# Fitting a helical minibinder to a lipocalin-like protein

A binder at this site must cover nonpolar side chains while satisfying the backbone groups and charges that lie among them. The target, a lipocalin-like domain-containing protein from Bacilli, presents leucines and aromatic rings on β-strands, with glutamates and a helical histidine close by. A helical binder uses most of its own backbone hydrogen bonding internally, so it must meet this surface with side chains. All structures and outcomes described here are computed, not measured.

Target sequence: MVLKSDLNLLNWTETEPVHSIAQATAEYSIEGEFNGILHSNYTIFYSEYNKEDIHKSTSTFIGYSFFESSDSKLVDSMFFEEKGIFAEGVTSGELKSKMANGNYFLEQGKMIITIEKKNS

Starting binder, 80 residues: SELEELLAHLPERQQRAVRKKVRRMRRLGVYTEEVREKLLRLLREAVEGEDPNEAMLAFFRYADLVIAEGEREERRRAAQ

Predicted complex (target, then binder):
């Protein structure tokens, strides 16, 4: 069963790249079929970096996140490993944990996050 | 105000996040008309644009630059 929610950015802090590598922290709300706060930490590898226009930047990233669930009976809190791509102003990513797989992507002006529990 | 009108179109948690940044800039004395105008433009992009999270990322990056400058100035004055 796949659960689908909106992923809304609440905070973003990023270091200046050193040797094209930056560190970032982010906070998102997750609102929809599962709900909570996603706390993410990324290492970002830029292939192209534009300080003044992020849409002209291209990168891959890896990270770890903690999903803090609002309703543990529906979906429990868990850690994810993340990896993804930012290119041409569009972000997409994969999330993996022991209990679920997920991804997020842009769909019609909204960032959508989905998860699917592994065991049934 | 235009701020409140734009915020009404954002998810509640985003509204609170934006207000927290604005309050901090006001307390630091760095919420100038120039800063306000740029922040409002970024919020309009978040409400009307193709990628709201991209616009909000730009908002938070700019807000944090302004806050960091204000905190540096506050520390400088405290050291006198």
């Amino acid at each position: 069963m796949v659960l689908k929610s909106d992923l809304n950015l609440l905070n973003w802090t990023e270091t200046e790249p050193v040797h094209s590598i930056a560190q970032a922290t982010a906070e998102y709300s997750i609102e929809g079929e599962f709900n909570g706060i996603l706390h993410s930490n990324y290492t970002i590898f830029y292939s192209e970096y534009n300080k003044e226009d992020i849409h002209k930047s291209t990168s891959t990233f890896i990270g770890y996140s903690f999903f803090e669930s609002s309703d543990s009976k529906l979906v429990d809190s868990m850690f994810f490993e993340e990896k993804g791509i930012f290119a041409e102003g569009v972000t997409s990513g994969e999330l993996k944990s022991k209990m679920a797989n997920g991804n997020y992507f842009l769909e019609q002006g909204k960032m959508i996050i989905t998860i699917e529990k592994k065991n049934s | 105000s235009e701020l409140e009108e734009l915020l009404a179109h954002l998810p509640e948690r985003q509204q609170r996040a934006v207000r927290k940044k604005v309050r901090r800039m006001r307390r630091l004395g760095v919420y100038t008309e120039e800063v306000r105008e740029k922040l409002l433009r970024l919020l309009r992009e978040a409400v009307e644009g193709e990628d709201p999270n991209e616009a909000m990322l730009a908002f938070f990056r700019y807000a944090d630059l302004v806050i960091a400058e204000g905190e540096r100035e506050e520390r400088r004055r405290a050291a006198q």

The starting binder approaches mainly through helices 2 and 4. Helix 2 lies against target Leu10, while helix 4 reaches across target Leu9, Trp12, His55 and Phe86.

## Helix 4 and the target helix

The first design carries A46S/L65Q. Neither binder Ala46, in helix 3, nor Leu65, in helix 4, makes lasting contact with the target. The design ranks far higher than the start and becomes the best design so far, so both mutations are carried forward.

Gln65 now rests against target Lys51. Along the same helix, binder Leu57 reaches target Phe86, Asp64 meets target Thr13, and Arg61 forms a salt bridge with target Glu14. Some contacts disappear, including the hydrogen bond from binder Asn53 to the backbone of target Leu7. Glutamine may suit this polar rim better than leucine and help seat the helix, although its effect cannot be separated from that of Ser46.

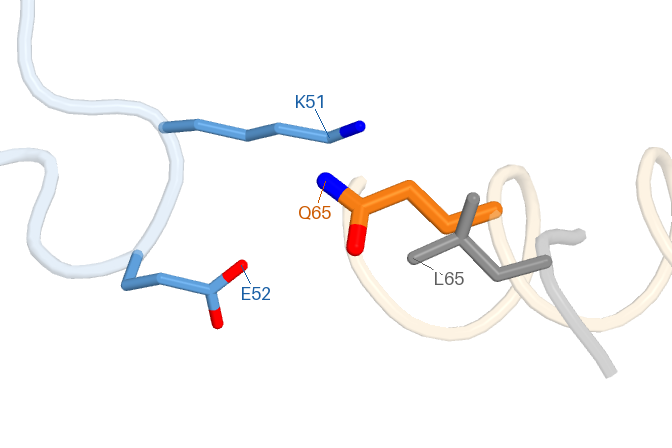
L65Q beside target Lys51 and Glu52, with the old side chain in gray, the new one in orange and target residues in blue. Only one of the repeated predictions is pictured each time, with dashes for its possible hydrogen bonds; the description keeps to bonds found in a majority of the models.

K21H/E54H introduces a histidine into each contacting helix. Binder Lys21 hydrogen-bonds to target Asn11. Binder Glu54 hydrogen-bonds to target His55 and touches target Ile54 and Gly89, but sits near the like charge of target Asp53. The design ranks about level with the best design so far, and neither mutation is kept. His21 preserves the bond to Asn11, while His54 contacts target His55 and Phe86 and bonds to the Gly89 backbone. Relief of charge repulsion may be offset by the lost hydrogen bond to His55.

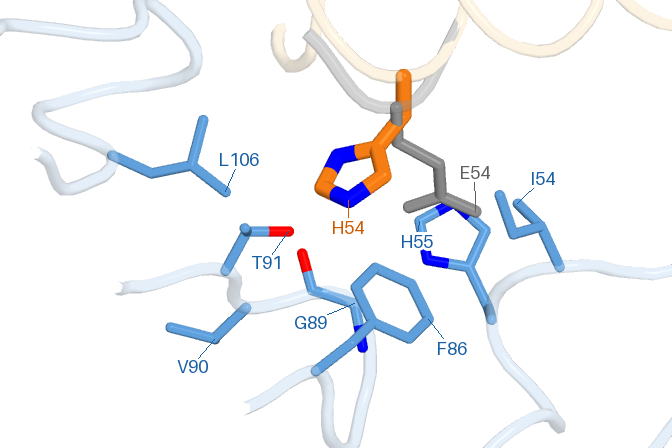
E54H among target residues including His55, Phe86 and Gly89.

A17G/E54S shortens the same glutamate and removes the methyl group that binder Ala17 places against target Leu10. This design ranks higher and becomes the best design so far, with both mutations retained.

Ser54 hydrogen-bonds to target His55 and to the backbone of target Gly89. The binder also shifts: its Arg13 leaves target Ser29 to meet Leu10 and form a salt bridge with Glu27, and its Lys21 exchanges target Asn11 for the Trp12 backbone. Serine plausibly combines the hydrogen bonds that glutamate and histidine make separately, without placing a negative charge near target Asp53. Gly17 may also contribute by giving helix 2 room to move.

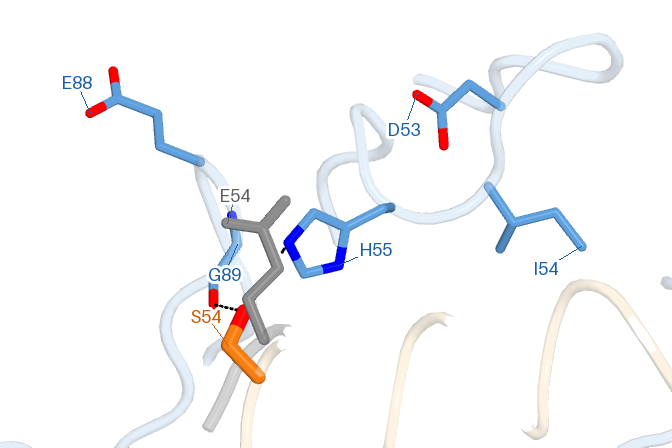
E54S with target Asp53, His55, Gly89 and their neighbours.

In A58G/R72A, the mutated binder residues are Ala58, which touches target His55, and Arg72, which forms a salt bridge with target Glu16. The pair ranks lower than the best design so far. Gly58 only grazes His55, Ala72 has no persistent partner, and binder Gln65 loses target Ile54. The missing salt bridge, reduced packing and glycine's poor helix propensity could each contribute.

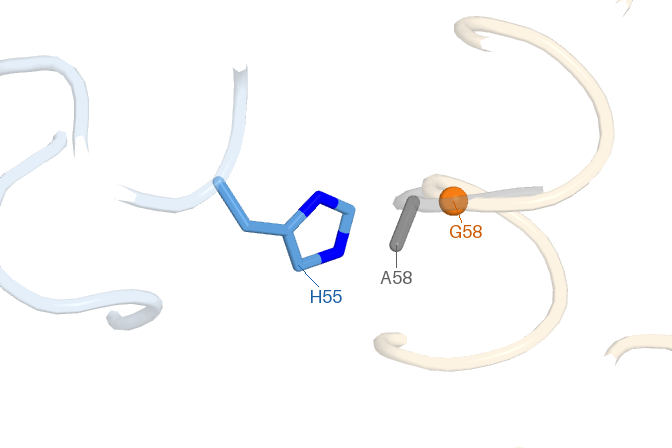
A58G opposite target His55.

## The strands and their polar border

R13W/D51E replaces binder Arg13, which lies on target Leu10 and pairs with Glu27, and the binder's loop residue Asp51, which only brushes target Leu106 and Gly109. The result ranks lower. Trp13 keeps the leucine contact but cannot form the salt bridge, while Glu51 remains as peripheral as the aspartate. Loss of the charge pair is the most apparent explanation, though it is not isolated here.

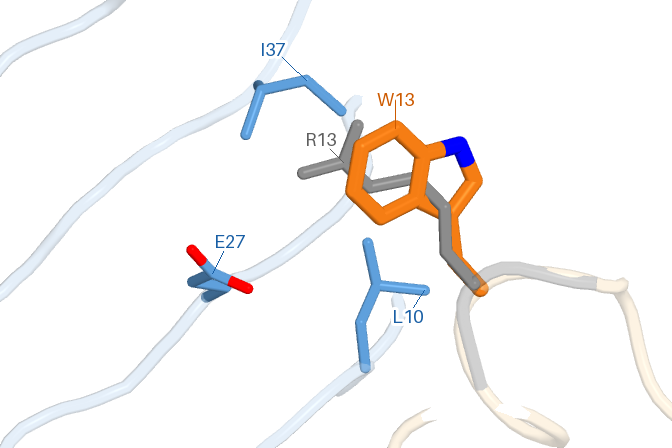
R13W near target Leu10, Glu27 and Ile37.

Next comes M56V/Q65Y. Binder Met56 scarcely reaches target Leu9, whereas Gln65 hydrogen-bonds to the backbone of target Lys51 and leans on target Ile54. This design ranks lower. Val56 gains packing against Leu9 and Tyr65 lies against Lys51, but the backbone bond and the Ile54 contact are gone. The new packing may not repay those losses, and β-branched valine is also less suited to a helix than methionine.

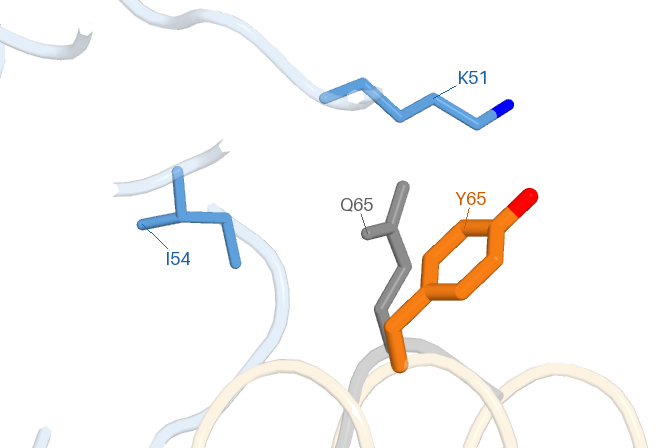
Q65Y beside target Lys51 and Ile54.

R13L/N53G alters the arginine paired with target Glu27 together with binder Asn53, which hydrogen-bonds to the target backbone at Leu7 and Leu9 and touches target Asn8 and Met111. The design ranks far lower. Leu13 retains only the contact with target Leu10, and Gly53 makes just a glancing approach to Met111. The likely cost is the combined loss of the salt bridge and of an amide that fastens helix 4 to the strand.

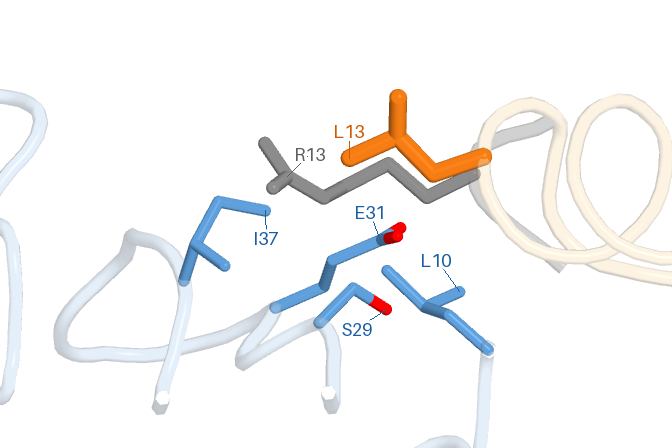
R13L, with the old binder laid onto the new pose, near target Leu10, Ser29, Glu31 and Ile37.

## Around target Trp12

D51I/R61I places isoleucine at the lightly engaged binder Asp51 and at Arg61. This arginine forms a salt bridge with target Glu14, hydrogen-bonds to target Tyr46, and lies against target Ile54 and Phe86. Together the mutations rank far lower.

Ile51 finds target His55 and Gly89, and Ile61 touches target Trp12, but the binder moves and helix 2 loses its links to target Glu27 and the Trp12 backbone. Arginine offers both an aliphatic stem for packing and a charged tip for polar partners, and isoleucine probably cannot replace that combination.

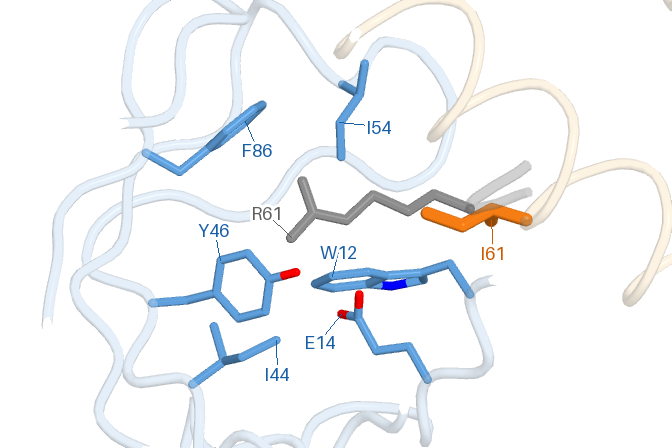
R61I among target residues including Trp12, Glu14, Tyr46 and Phe86.

With K38E/F60I, the mutations fall on binder Lys38, in marginal contact with target Glu52, and binder Phe60, which covers the target strand from Leu9 through Trp12. The design ranks far lower. Glu38 makes no stable contact, and Ile60 reaches only target Leu9 and Asn11. The pose changes, breaking the salt bridge of binder Arg13 and the hydrogen bonds of binder Lys21. A broad, flat ring may be needed to position both helices, although the charge reversal could also matter.

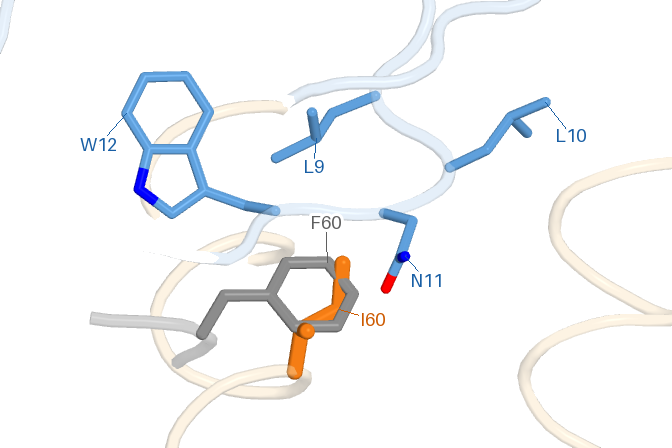
F60I over target Leu9, Leu10, Asn11 and Trp12.

R13I/R72E replaces the binder arginines that pair with target Glu27 and Glu16, respectively. It ranks far lower than the best design so far. Ile13 still touches target Leu10, but Glu72 has no steady partner. Binder Ser54 and Ala58 also lose their interactions with target His55, and Phe60 leaves target Leu9. The outlying salt bridges may therefore help keep the centre seated, and a glutamate facing Glu16 would be expected to repel it.

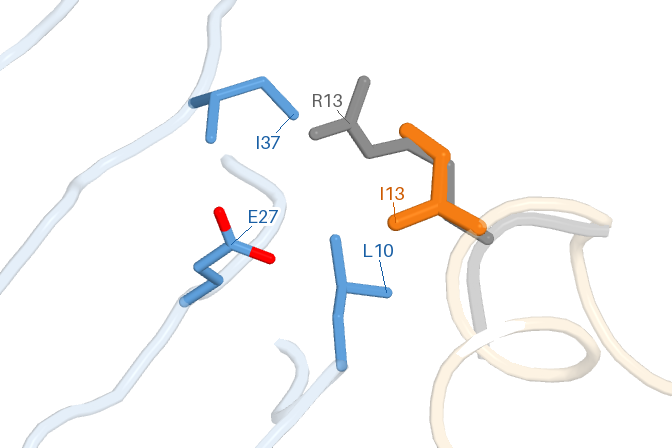
R13I with target Leu10, Glu27 and Ile37.

Q14V/L57Y involves binder Gln14, which bonds to the backbone of target Leu9 and touches Leu10, and binder Leu57, which sits among target Leu9, Trp12 and Phe86. This combination ranks far lower. Val14 keeps the packing but lacks the amide. Tyr57 gives up Leu9, reaches target Ile54 and hydrogen-bonds to target Glu14, while binder Ala58 and Gln65 lose packing against the target helix. The larger ring may displace its neighbours, compounding the loss of the backbone bond.

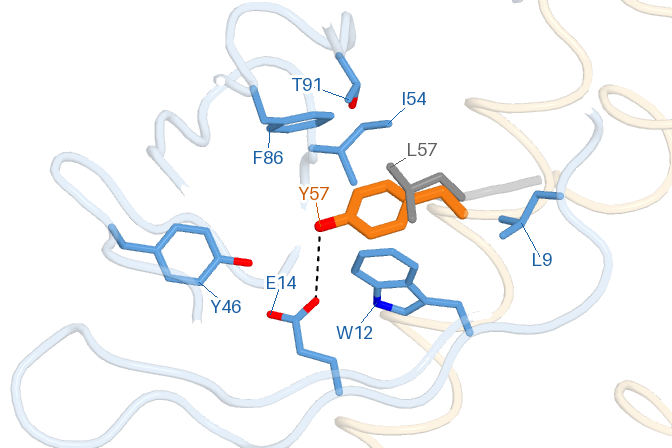
L57Y among target residues including Leu9, Trp12, Glu14, Ile54 and Phe86.

## Along helix 4 and its flanks

D64R/Q65R mutates adjacent binder residues that hydrogen-bond to the target backbone, Asp64 at Glu14 and Gln65 at Lys51. The design ranks far lower. Its placement on the target cannot be predicted reliably, so no new contacts can be assigned. Long, positively charged side chains may fit poorly where shorter ones meet the backbone, but this remains conjecture.

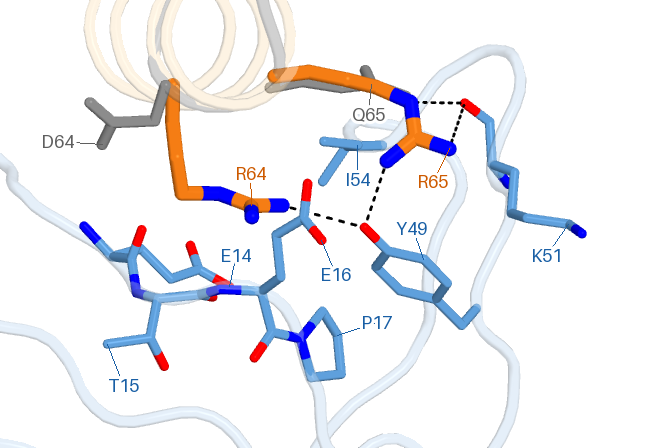
D64R/Q65R with target residues including Glu14, Glu16, Lys51 and Ile54.

R13W/Q65R recombines earlier mutations, replacing the binder's partners for target Glu27 and the Lys51 backbone. It ranks far lower. Trp13 spreads over target Leu10, Glu27, Ile37 and His39, while Arg65 bonds to the backbone of target Lys51 and Glu52 and still touches target Ile54. These contacts do not explain the size of the drop. The missing salt bridge and the added positive charge near Lys51 are possible contributors.

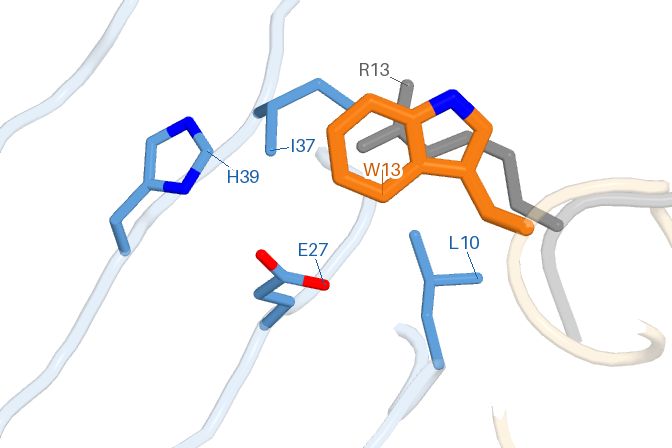
R13W against target Leu10, Glu27, Ile37 and His39.

L57F/A58L enlarges binder Leu57, in the cluster of target Leu9, Trp12 and Phe86, and binder Ala58, beside target His55. The enlarged pair ranks far lower. Phe57 loses Phe86, and Leu58 meets target Ile54 in place of His55. Binder Ser54 loses its hydrogen bonds, and Arg72 comes near the like charge of target Lys51. As with tyrosine at position 57, extra bulk seems to prevent the close approach that neighbouring residues require.

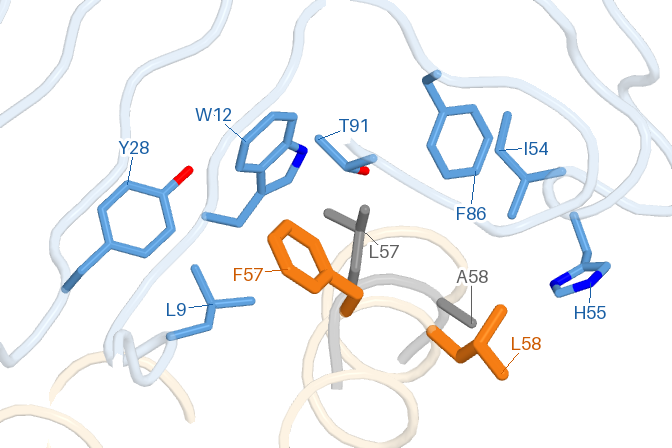
L57F/A58L facing target residues including Leu9, Trp12, Ile54, His55 and Phe86.

At the entrance to helix 4, E50H/P52W replaces binder Glu50 and Pro52, each of which only skims target Gly109. The design ranks lower. His50 and Trp52 remain loosely engaged, extending faintly to target Gln108 and Lys110, respectively. The contacts offer little explanation, though proline may serve the start of the helix better than tryptophan.

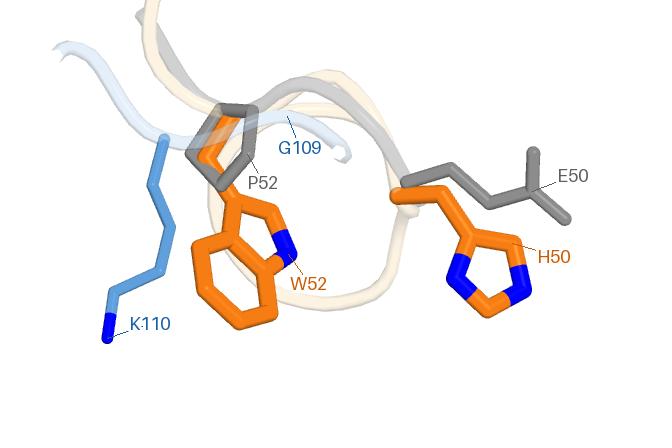
E50H/P52W near target Gly109 and Lys110.

D64S/A68L changes binder Asp64, bonded to the backbone of target Glu14, and binder Ala68, which rests on target Glu16. The result ranks far lower. Ser64 preserves the backbone bond and adds contact with target Thr13, but Leu68 leaves Glu16 and only brushes target Glu14 and Thr15. Farther away, helix 2 loses the Arg13 salt bridge, the packing of Gln14 and the backbone bond made by Lys21. Leucine may be too large for this position, although removal of the aspartate's charge could share responsibility.

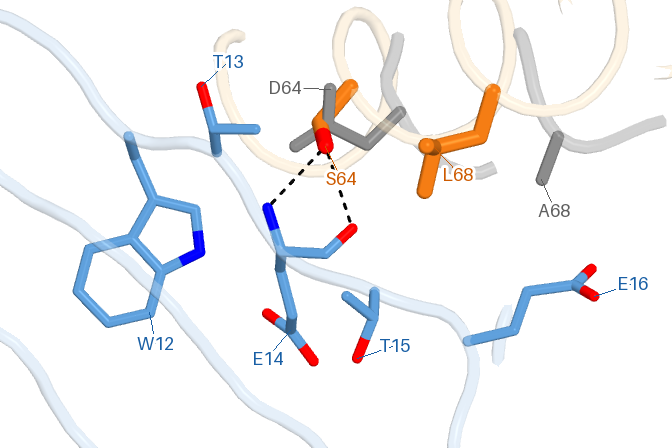
D64S/A68L alongside the target segment from Trp12 to Glu16.

## The interface as a whole

The best design overall is the third, carrying A17G/A46S/E54S/L65Q. It ranks far higher than the start, and its interface is predicted with confidence.

Final binder sequence: SELEELLAHLPERQQRGVRKKVRRMRRLGVYTEEVREKLLRLLRESVEGEDPNSAMLAFFRYADQVIAEGEREERRRAAQ

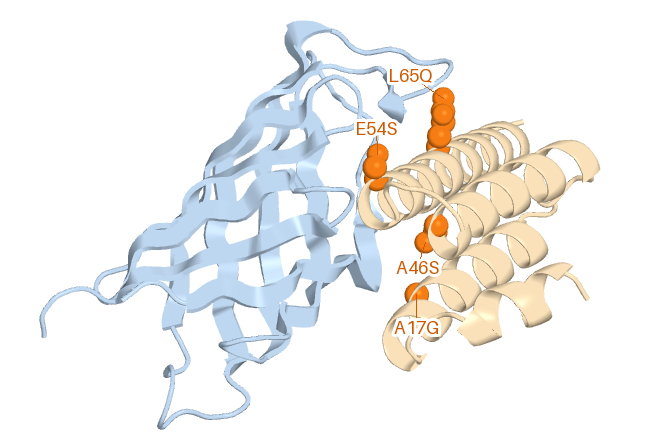
The final complex, with the target in pale blue, the binder in pale orange and side chains that differ from the start as orange spheres.

Because mutations come in pairs, preferences at single positions remain inferences. The predictions favor a closely fitted nonpolar centre, with binder Leu57 among target Leu9, Trp12 and Phe86, the ring of Phe60 along the strand, and alanine at binder positions 58 and 68. Around it they favor polar side chains that reach the target backbone: binder Gln14, Lys21, Asn53, Asp64 and Gln65, together with a small, neutral Ser54 linking target His55 and Gly89. Binder Arg13, Arg61 and Arg72 complete the modelled interface by pairing with target Glu27, Glu14 and Glu16, respectively.

For stronger predicted binding, the changes to avoid are removing those arginines, adding bulk at binder positions 57, 58 or 68, and trading backbone hydrogen bonds for nonpolar contact.